Researcher: The site on this target, a VapC toxin family PIN domain ribonuclease from unclassified Acidobacteriota, features a helical phenylalanine that lies against two loops of our nanobody.

The target sequence is MTTAVDSMVLIDLFQQETRWAPRAATAIDHAIRSGRLVACDVVWAEVAGRFGSDDVFAAAMAELSVEFDGIAEAAATRAGRLWRSFRQSGGVRRDRIVPDFLVGAHAVERADALLTRDRGFYRRYFKGLQIIEP

The starting nanobody is QVQLQESGGGLVQAGDSLRLSCTTSGSTFVILNLGWFRQAPGEEREFGASITLLGRTNYADSVKGRFTISRDNAKNTVYLQMNSLKAEDTAVYYCAASNYRGPRDASDYQYWGQGTQVTVSS

Backbone model:
């Protein structure tokens, strides 16, 4: 099984956020035991940007067995389609709406499930994507 | 910068139990490993136990089965439960934190507490 993970789940774990870190740890450990845990370009960049050193970032990702898995043309096109539909429906703009479409589209194209706390967004725009909440 | 503060040390009898606490504070984005090391007089600092970011634990052979490391994220505290204490467990116990791999090597830990004395009398 291949599980994609979003940035917030990783960030909660790394900063040891009181409420979510234990749940993120359990969900990530289960994903690793069930197969591959992957993060796309958007997630990779957002998490890396929280570290003060590339070496510390690399060690942290290795500790969690998170593999980089790049966004391919199919996923990028899907994200664009969803963005177009969102604009046409008069959807309320979020600062991160295009990055979130890319994360969801990557998960649909490249994974069996997405590990995220934001099930409402992903269920709305990615029908049929399995959502794992931590 | 992470600050670590140990507590719970003291004088106990062989066979007794003792729980050490280590409260973490300060700002760093990540701590990969939290650990307990110990140092008897005239000896090198020795690995005791560690807990990783995912909650996986490691123990030195000398303490395996008797010591348990655990974490309470709500209190920013890591614990060392020490059961069936022996005279050879007498040492200063140090809490340590690392943002590297290598949970058993003291040189991989960047942040250290001041230590708490545990004395086990026979």
């Amino acid at each position: 099984m291949t599980t994609a993970v979003d940035s917030m789940v990783l960030i909660d774990l790394f900063q040891q956020e009181t409420r979510w870190a234990p749940r993120a740890a359990t969900a990530i450990d289960h994903a690793i035991r069930s197969g591959r845990l992957v993060a796309c370009d958007v997630v990779w960049a957002e998490v890396a940007g929280r570290f003060g050193s590339d070496d510390v970032f690399a060690a942290a990702m290795a500790e969690l067995s998170v593999e980089f898995d790049g966004i391919a043309e199919a996923a990028a096109t899907r994200a664009g389609r969803l963005w177009r539909s969102f604009r046409q429906s008069g959807g309320v703009r979020r600062d991160r709406i295009v990055p979130d479409f890319l994360v969801g589209a990557h998960a649909v194209e490249r994974a069996d499930a997405l590990l995220t706390r934001d099930r409402g967004f992903y269920r709305r725009y990615f029908k049929g994507l399995q959502i794992i909440e931590p | 910068q992470v600050q670590l503060q140990e507590s719970g040390g003291g004088l106990v009898q062989a066979g007794d139990s003792l729980r050490l606490s280590c409260t973490t504070s300060g700002s760093t984005f990540v701590i990969l490993n939290l650990g307990w090391f110990r140092q008897a007089p005239g000896e090198e600092r020795e690995f005791g136990a560690s807990i990783t970011l995912l909650g996986r634990t490691n123990y030195a052979d000398s303490v395996k089965g008797r010591f348990t490391i655990s974490r309470d994220n709500a209190k920013n505290t890591v614990y060392l439960q020490m059961n069936s204490l022996k005279a050879e467990d007498t040492a200063v116990y140090y809490c340590a934190a690392s943002n590297y791999r290598g949970p058993r090597d003291a040189s991989d830990y960047q942040y250290w507490g001041q230590g708490t004395q545990v004395t086990v009398s026979s």

How does the nanobody sit?

Modeller: Structures and binding outcomes here are all predicted, not measured. Numbering runs sequentially along each chain, with no antibody scheme. That phenylalanine, target F14, meets binder F29 and V30 in CDR1 and L53 in CDR2, while CDR3 reaches target V56. Each candidate adds mutations to the parent, the best nanobody so far.

Researcher: What about N33H? This CDR1 asparagine has no steady contact with the target.

Modeller: Computed binding goes up, and this becomes the parent. H33 just brushes target E63. Its longer side chain may bring a hydrogen bond donor within reach of the carboxylate.

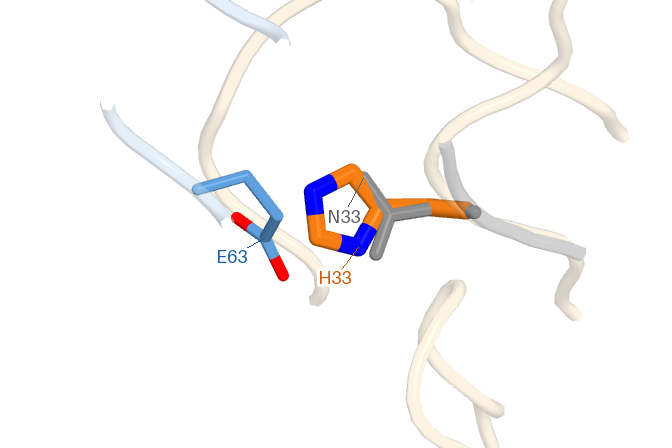
N33H beside target E63, with the old side chain in gray, the new one in orange and target residues in blue. The close-ups each come from a single predicted structure, whose polar contacts are dashed; the text follows the consensus of the predictions, so the two can differ.

Researcher: Take F29Y/L32Q/R56I. In CDR1, F29 lies against target I11, F14, Q15, R50 and F51, and L32 against target A59 and A60. In CDR2, R56 forms a salt bridge with target D29, near the like charge of target R33.

Modeller: The candidate is far less likely to bind, by the model, and has no reliable pose. Adding polar groups to two hydrophobic contacts and removing a salt bridge could each hurt, but their effects can't be separated.

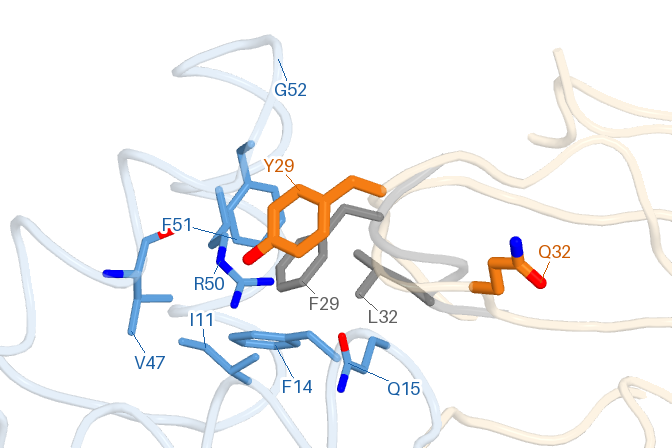
F29Y and L32Q overlaid on the parent's pose, near target F14, R50 and F51.

Researcher: And V30G/L53I/Y100S? V30 touches target F14 and F51, L53 touches target L13, F14 and Q16, and Y100 in CDR3 has no stable partner.

Modeller: The modelled interface improves greatly, so all three carry forward. G30 makes a backbone-to-backbone hydrogen bond with target F14, I53 keeps the leucine's partners, and S100 stays free. The backbone of binder T28 now bonds to target Q16, while binder N73 loses its bond there and F29 leaves target I11. Glycine may let CDR1 settle closer, though no single mutation can take the credit.

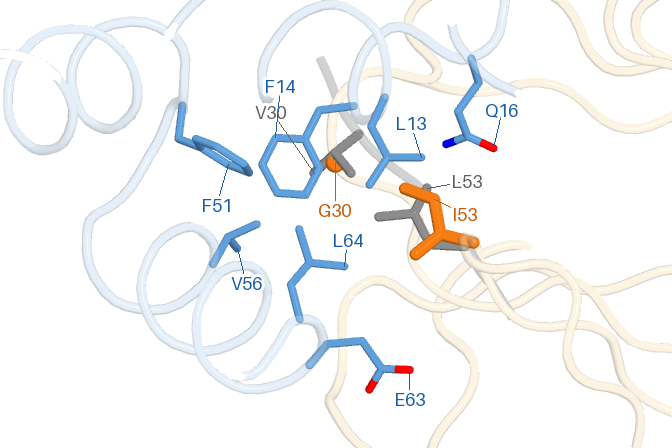
V30G and L53I with target L13, F14, Q16 and F51.

Researcher: How does L32E/I53L/L54V fare? L32 rests on target A59, A60 and E63, I53 on target L13, F14 and Q16, and its CDR2 neighbour L54 on target A25, I28 and L64.

Modeller: Computed binding goes down sharply. E32 loses target A59, the shorter V54 no longer reaches target L64, and L53 keeps the same partners. A carboxylate beside target E63 and a less well filled hydrophobic patch are both plausible causes.

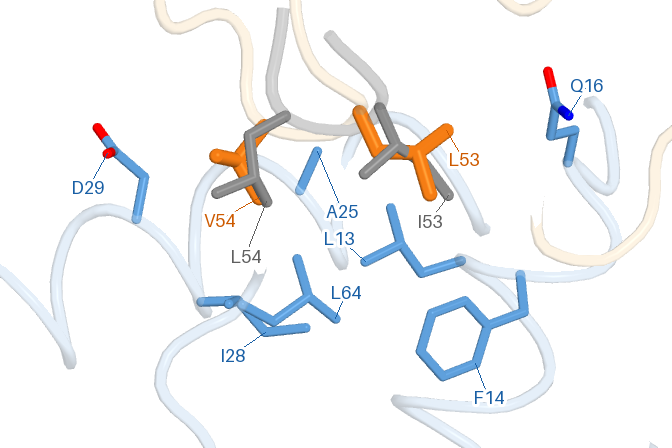
I53L and L54V with target L13, F14, A25, I28 and L64.

Researcher: What does T52S do? T52 in CDR2 only grazes target E63.

Modeller: The modelled interface is essentially unchanged, and the parent stays. Serine grazes the same glutamate, so threonine's methyl group seems to matter little.

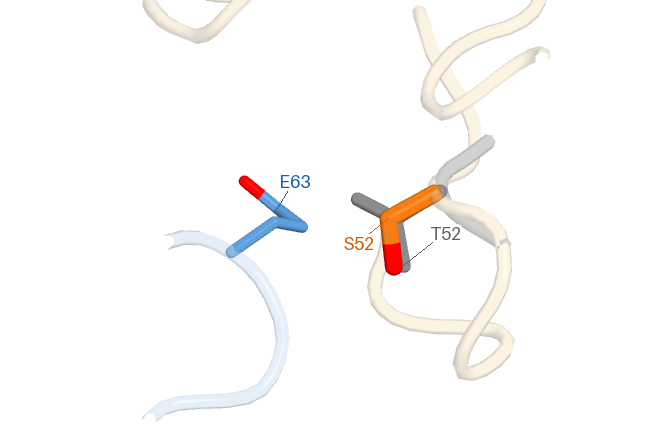
T52S next to target E63.

Researcher: Consider R56M/R101M/G102R. R56 pairs with target D29. In CDR3, R101 lies on target A62, and G102 makes slight contact with target E63.

Modeller: By the model, this one is much less likely to bind. M56 only skims target D29 and R33, and R102 hardly engages target E63. M101 gains a backbone bond to target E63 and packs against it and L64. However, binder T28 and G30 lose their backbone bonds, and L32 leaves target A59. The missing salt bridge and loosened CDR1 probably outweigh the gains.

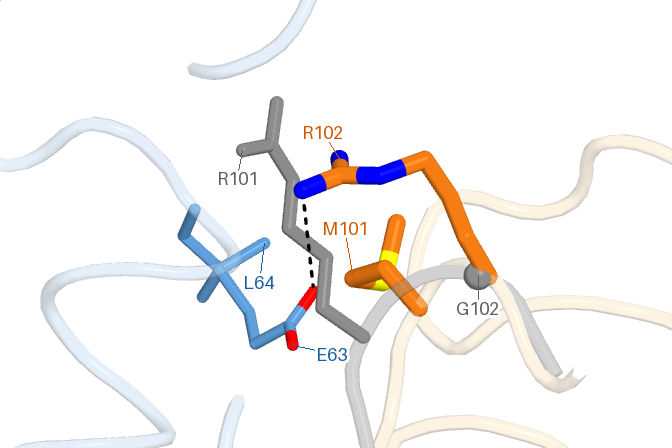
R101M and G102R near target E63 and L64, with the parent overlaid on the new pose.

Researcher: What happens with I31V/L32Q/L54Q? The backbone of I31 in CDR1 bonds to target Q16. L32 covers target A59, A60 and E63, and L54 covers target A25, I28 and L64.

Modeller: The modelled interface deteriorates severely, leaving no trustworthy pose. Both glutamines put polar amides where leucines met largely nonpolar surface, a likely cost. Valine's share is unknown.

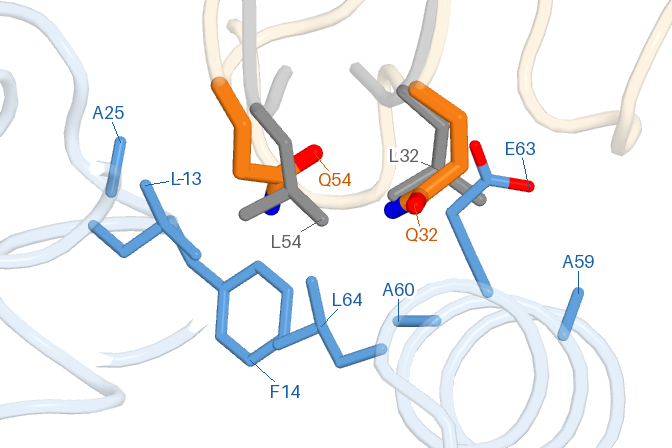
L32Q and L54Q superimposed on the parent's pose, near target A25, A59, A60 and L64.

Researcher: And F29W alone? F29 currently contacts target F14, Q15, R50 and F51.

Modeller: Computed binding holds about level, so the parent keeps phenylalanine. W29 retains those partners and adds target I11, while binder R101 gains a salt bridge with target E63. There seems to be room for a larger aromatic ring, but no clear reward.

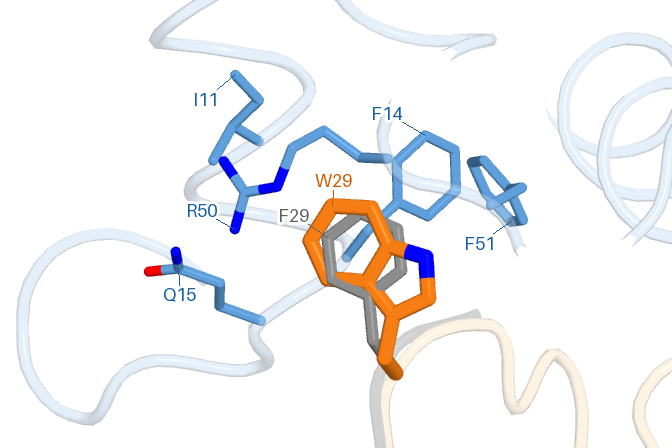
F29W among target I11, F14, Q15, R50 and F51.

Researcher: Now T28S/G30M/N99D. T28 in CDR1 bonds to the backbone of target Q15 and, through its own backbone, to target Q16. G30 has its backbone bond to target F14, and N99 in CDR3 rests on target V56.

Modeller: Here computed binding goes down a long way. S28 bonds to the backbone of target F14 and Q15, but the backbone bond to target Q16 disappears. M30 trades the F14 bond for contact with target V56, which D99 also touches, and binder L32 leaves target E63. A side chain at position 30 may obstruct the loop's close approach, and charge beside a valine could add to the cost.

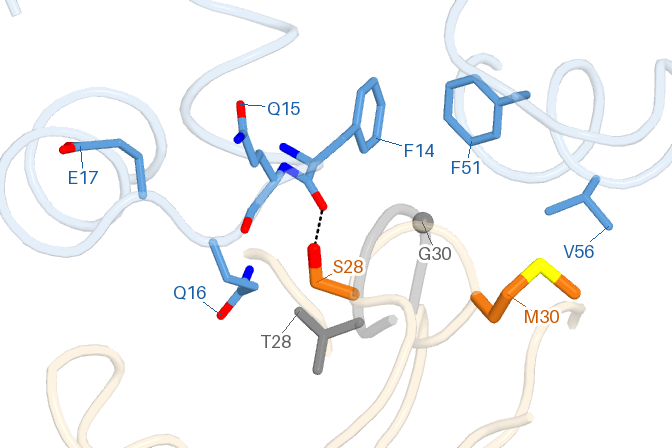
T28S and G30M with target F14, Q15, Q16 and V56.

Researcher: What about T28I, at the same threonine that bonds to target Q15 and Q16?

Modeller: This candidate is more likely to bind, by the model, and becomes the parent. Binder I28 gives up the bond to target Q15, keeps the backbone bond to target Q16 and packs against that glutamine. Binder R101 forms a salt bridge with target E63, but it did so with F29W for no gain. Added nonpolar packing is perhaps the better explanation.

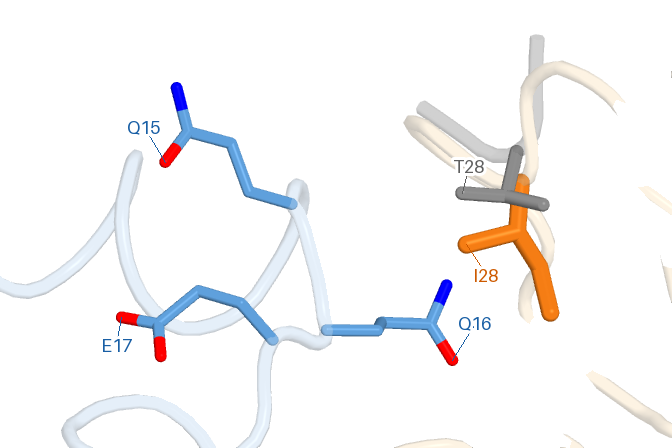
T28I beside target Q15, Q16 and E17.

Researcher: Take I28Y/L32F/L54P. Binder I28 holds target Q16, L32 sits on target A59, A60 and E63, and L54 on target A25, I28 and L64.

Modeller: Computed binding goes down steeply, and no dependable pose emerges. The aromatic rings may be too bulky, and proline could distort CDR2 while removing leucine's reach. Any of these might be responsible.

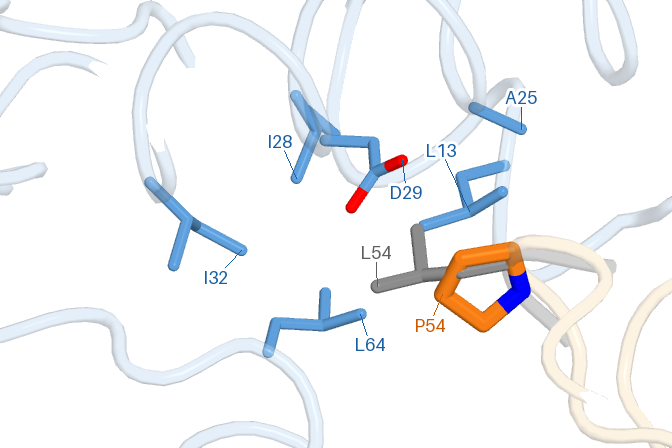
L54P placed on the parent's pose, near target A25, I28 and L64.

Researcher: How about H33N/I53L/Q110D? In this parent H33 hydrogen bonds to target E63, I53 meets target L13, F14 and Q16, and Q110 in CDR3 has no lasting contact.

Modeller: The modelled interface deteriorates markedly. N33 loses the bond, L53 touches the same residues, and D110 stays off the target, while binder R101 adds packing on target E63. Losing histidine probably contributes, since N33H helped alone. Leucine may also fit less well at 53, though the contacts don't show why.

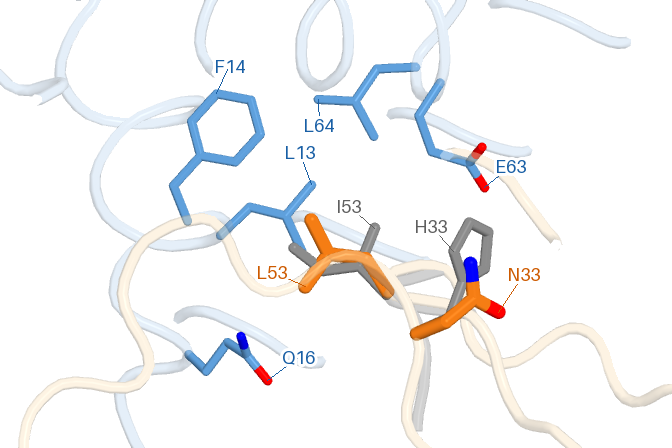
H33N and I53L with target L13, F14, Q16 and E63.

Researcher: And F29Y/L54F/N99Y? F29 lies among target F14, Q15, R50 and F51, L54 on target A25, I28 and L64, and N99 on target V56.

Modeller: The model makes this far less likely to bind. Both tyrosines keep the old partners, and F54 adds target D29 and I32. Elsewhere, binder L32 shifts from target A59 to F14, I53 loses target F14, and R101 swaps target A62 for a backbone bond to E63. The extra bulk appears to push neighbouring residues out of place.

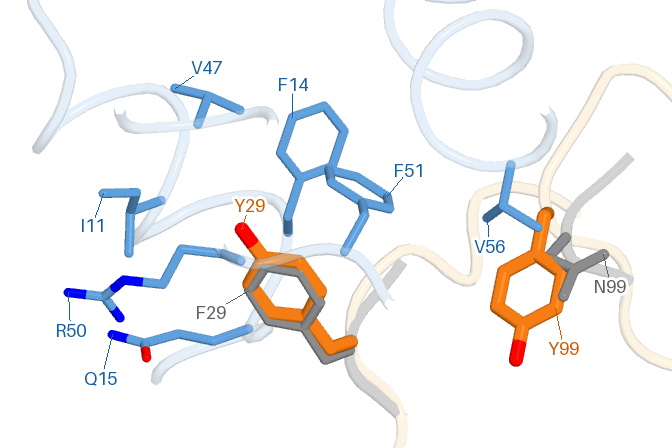
F29Y and N99Y with target F14, R50, F51 and V56.

Researcher: What does I31Y do? I31 bonds to target Q16 through its backbone.

Modeller: Computed binding goes down drastically, with no credible pose. Tyrosine has the same backbone groups, so that contact doesn't explain it. Isoleucine may support the shape of CDR1, or the ring may simply not fit.

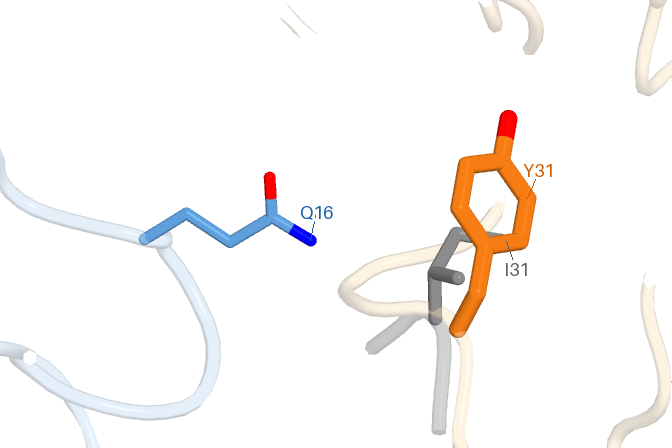
I31Y near target Q16.

Researcher: Consider F29D, replacing the ring that meets target F14, Q15, R50 and F51.

Modeller: The modelled interface deteriorates badly. D29 in the binder only brushes target Q15 and R50, with no salt bridge. Binder I28, G30 and I31 all lose their backbone bonds. New contacts, from binder I28, I53 and N73 to target Q15, L64 and Q16 respectively, don't compensate. Since tryptophan is tolerated, an aromatic ring here probably anchors the loop.

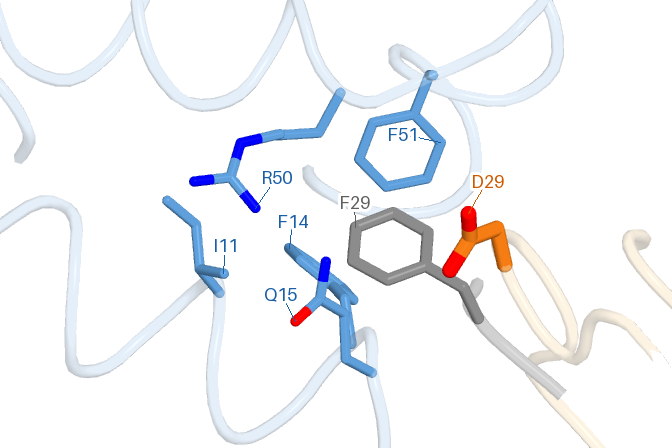
F29D among target I11, F14, Q15, R50 and F51.

Researcher: What about I28S/G30R/S100Y? Binder I28 packs and bonds with target Q16, G30 bonds to target F14, and S100 has no steady partner.

Modeller: It is much less likely to bind, by the model. S28 loses steady contact, R30 lies on target F51 without the F14 bond, and Y100 skims target V56 and A59. Binder I31 and I53 also let go of target Q16, and R101 of target A62. Valine, methionine and arginine at 30 all lack glycine's backbone bond, which suggests that a side chain interferes, although none is changed in isolation.

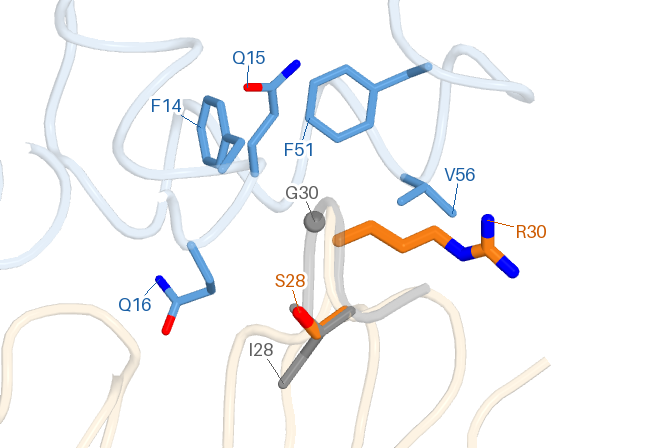
I28S and G30R with target F14, Q15, Q16 and F51.

Researcher: And N99Q, where the asparagine rests on target V56?

Modeller: Computed binding barely moves, and the parent stays. Q99 touches the same valine, and binder R101 adds packing on target E63. Either neutral amide seems to serve.

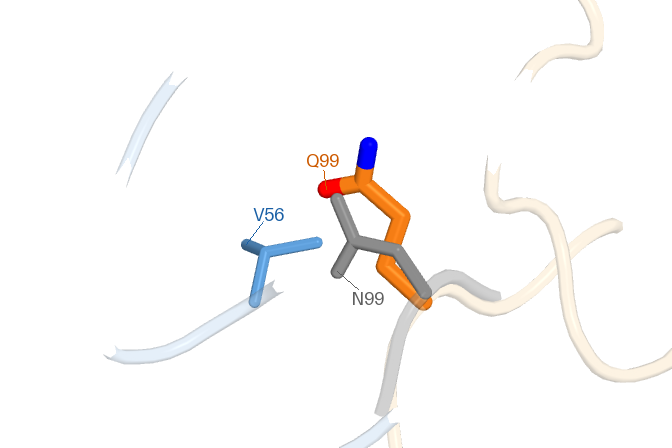
N99Q beside target V56.

Researcher: Which design is best overall?

Modeller: The one carrying T28I/V30G/N33H/L53I/Y100S. Its predicted interface is confident, and its computed binding is far above the start's.

Its sequence is QVQLQESGGGLVQAGDSLRLSCTTSGSIFGILHLGWFRQAPGEEREFGASITILGRTNYADSVKGRFTISRDNAKNTVYLQMNSLKAEDTAVYYCAASNSRGPRDASDYQYWGQGTQVTVSS

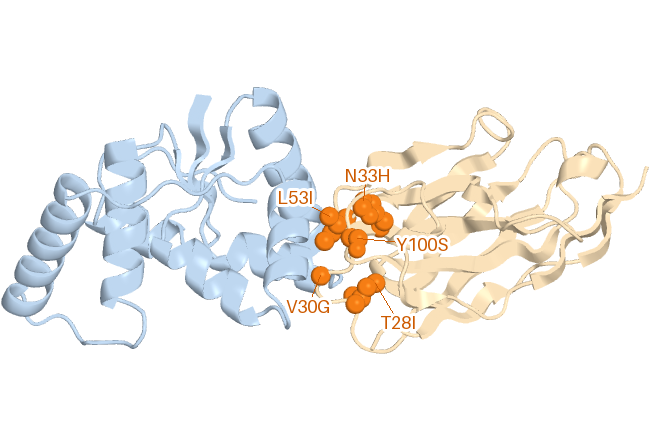
The final complex, with the target in pale blue, the binder in pale orange and side chains that differ from the start as orange spheres.

Researcher: So what does this target want from a binder?

Modeller: The predictions favor a CDR1 lying close along target F14 to Q16. That means isoleucine at binder positions 28 and 31, phenylalanine or tryptophan at 29, and glycine at 30, with backbone bonds to target F14 and Q16. Framework R71 also bonds to that glutamine.

They favor medium-sized aliphatic side chains on the helices: binder L32 on target A59 and A60, I53 on target L13 and F14, and L54 on target A25, I28 and L64. Around these, binder H33 and R101 engage target E63, R56 pairs with target D29, and a neutral amide at 99 rests on target V56.

The clearest things to avoid are aspartate at binder position 29 and tyrosine at 31. Side chains at 30, polar or aromatic replacements at 32 and 54, shortening L54 and removing R56 also look unfavorable in the predictions, though that evidence comes only from combined mutations.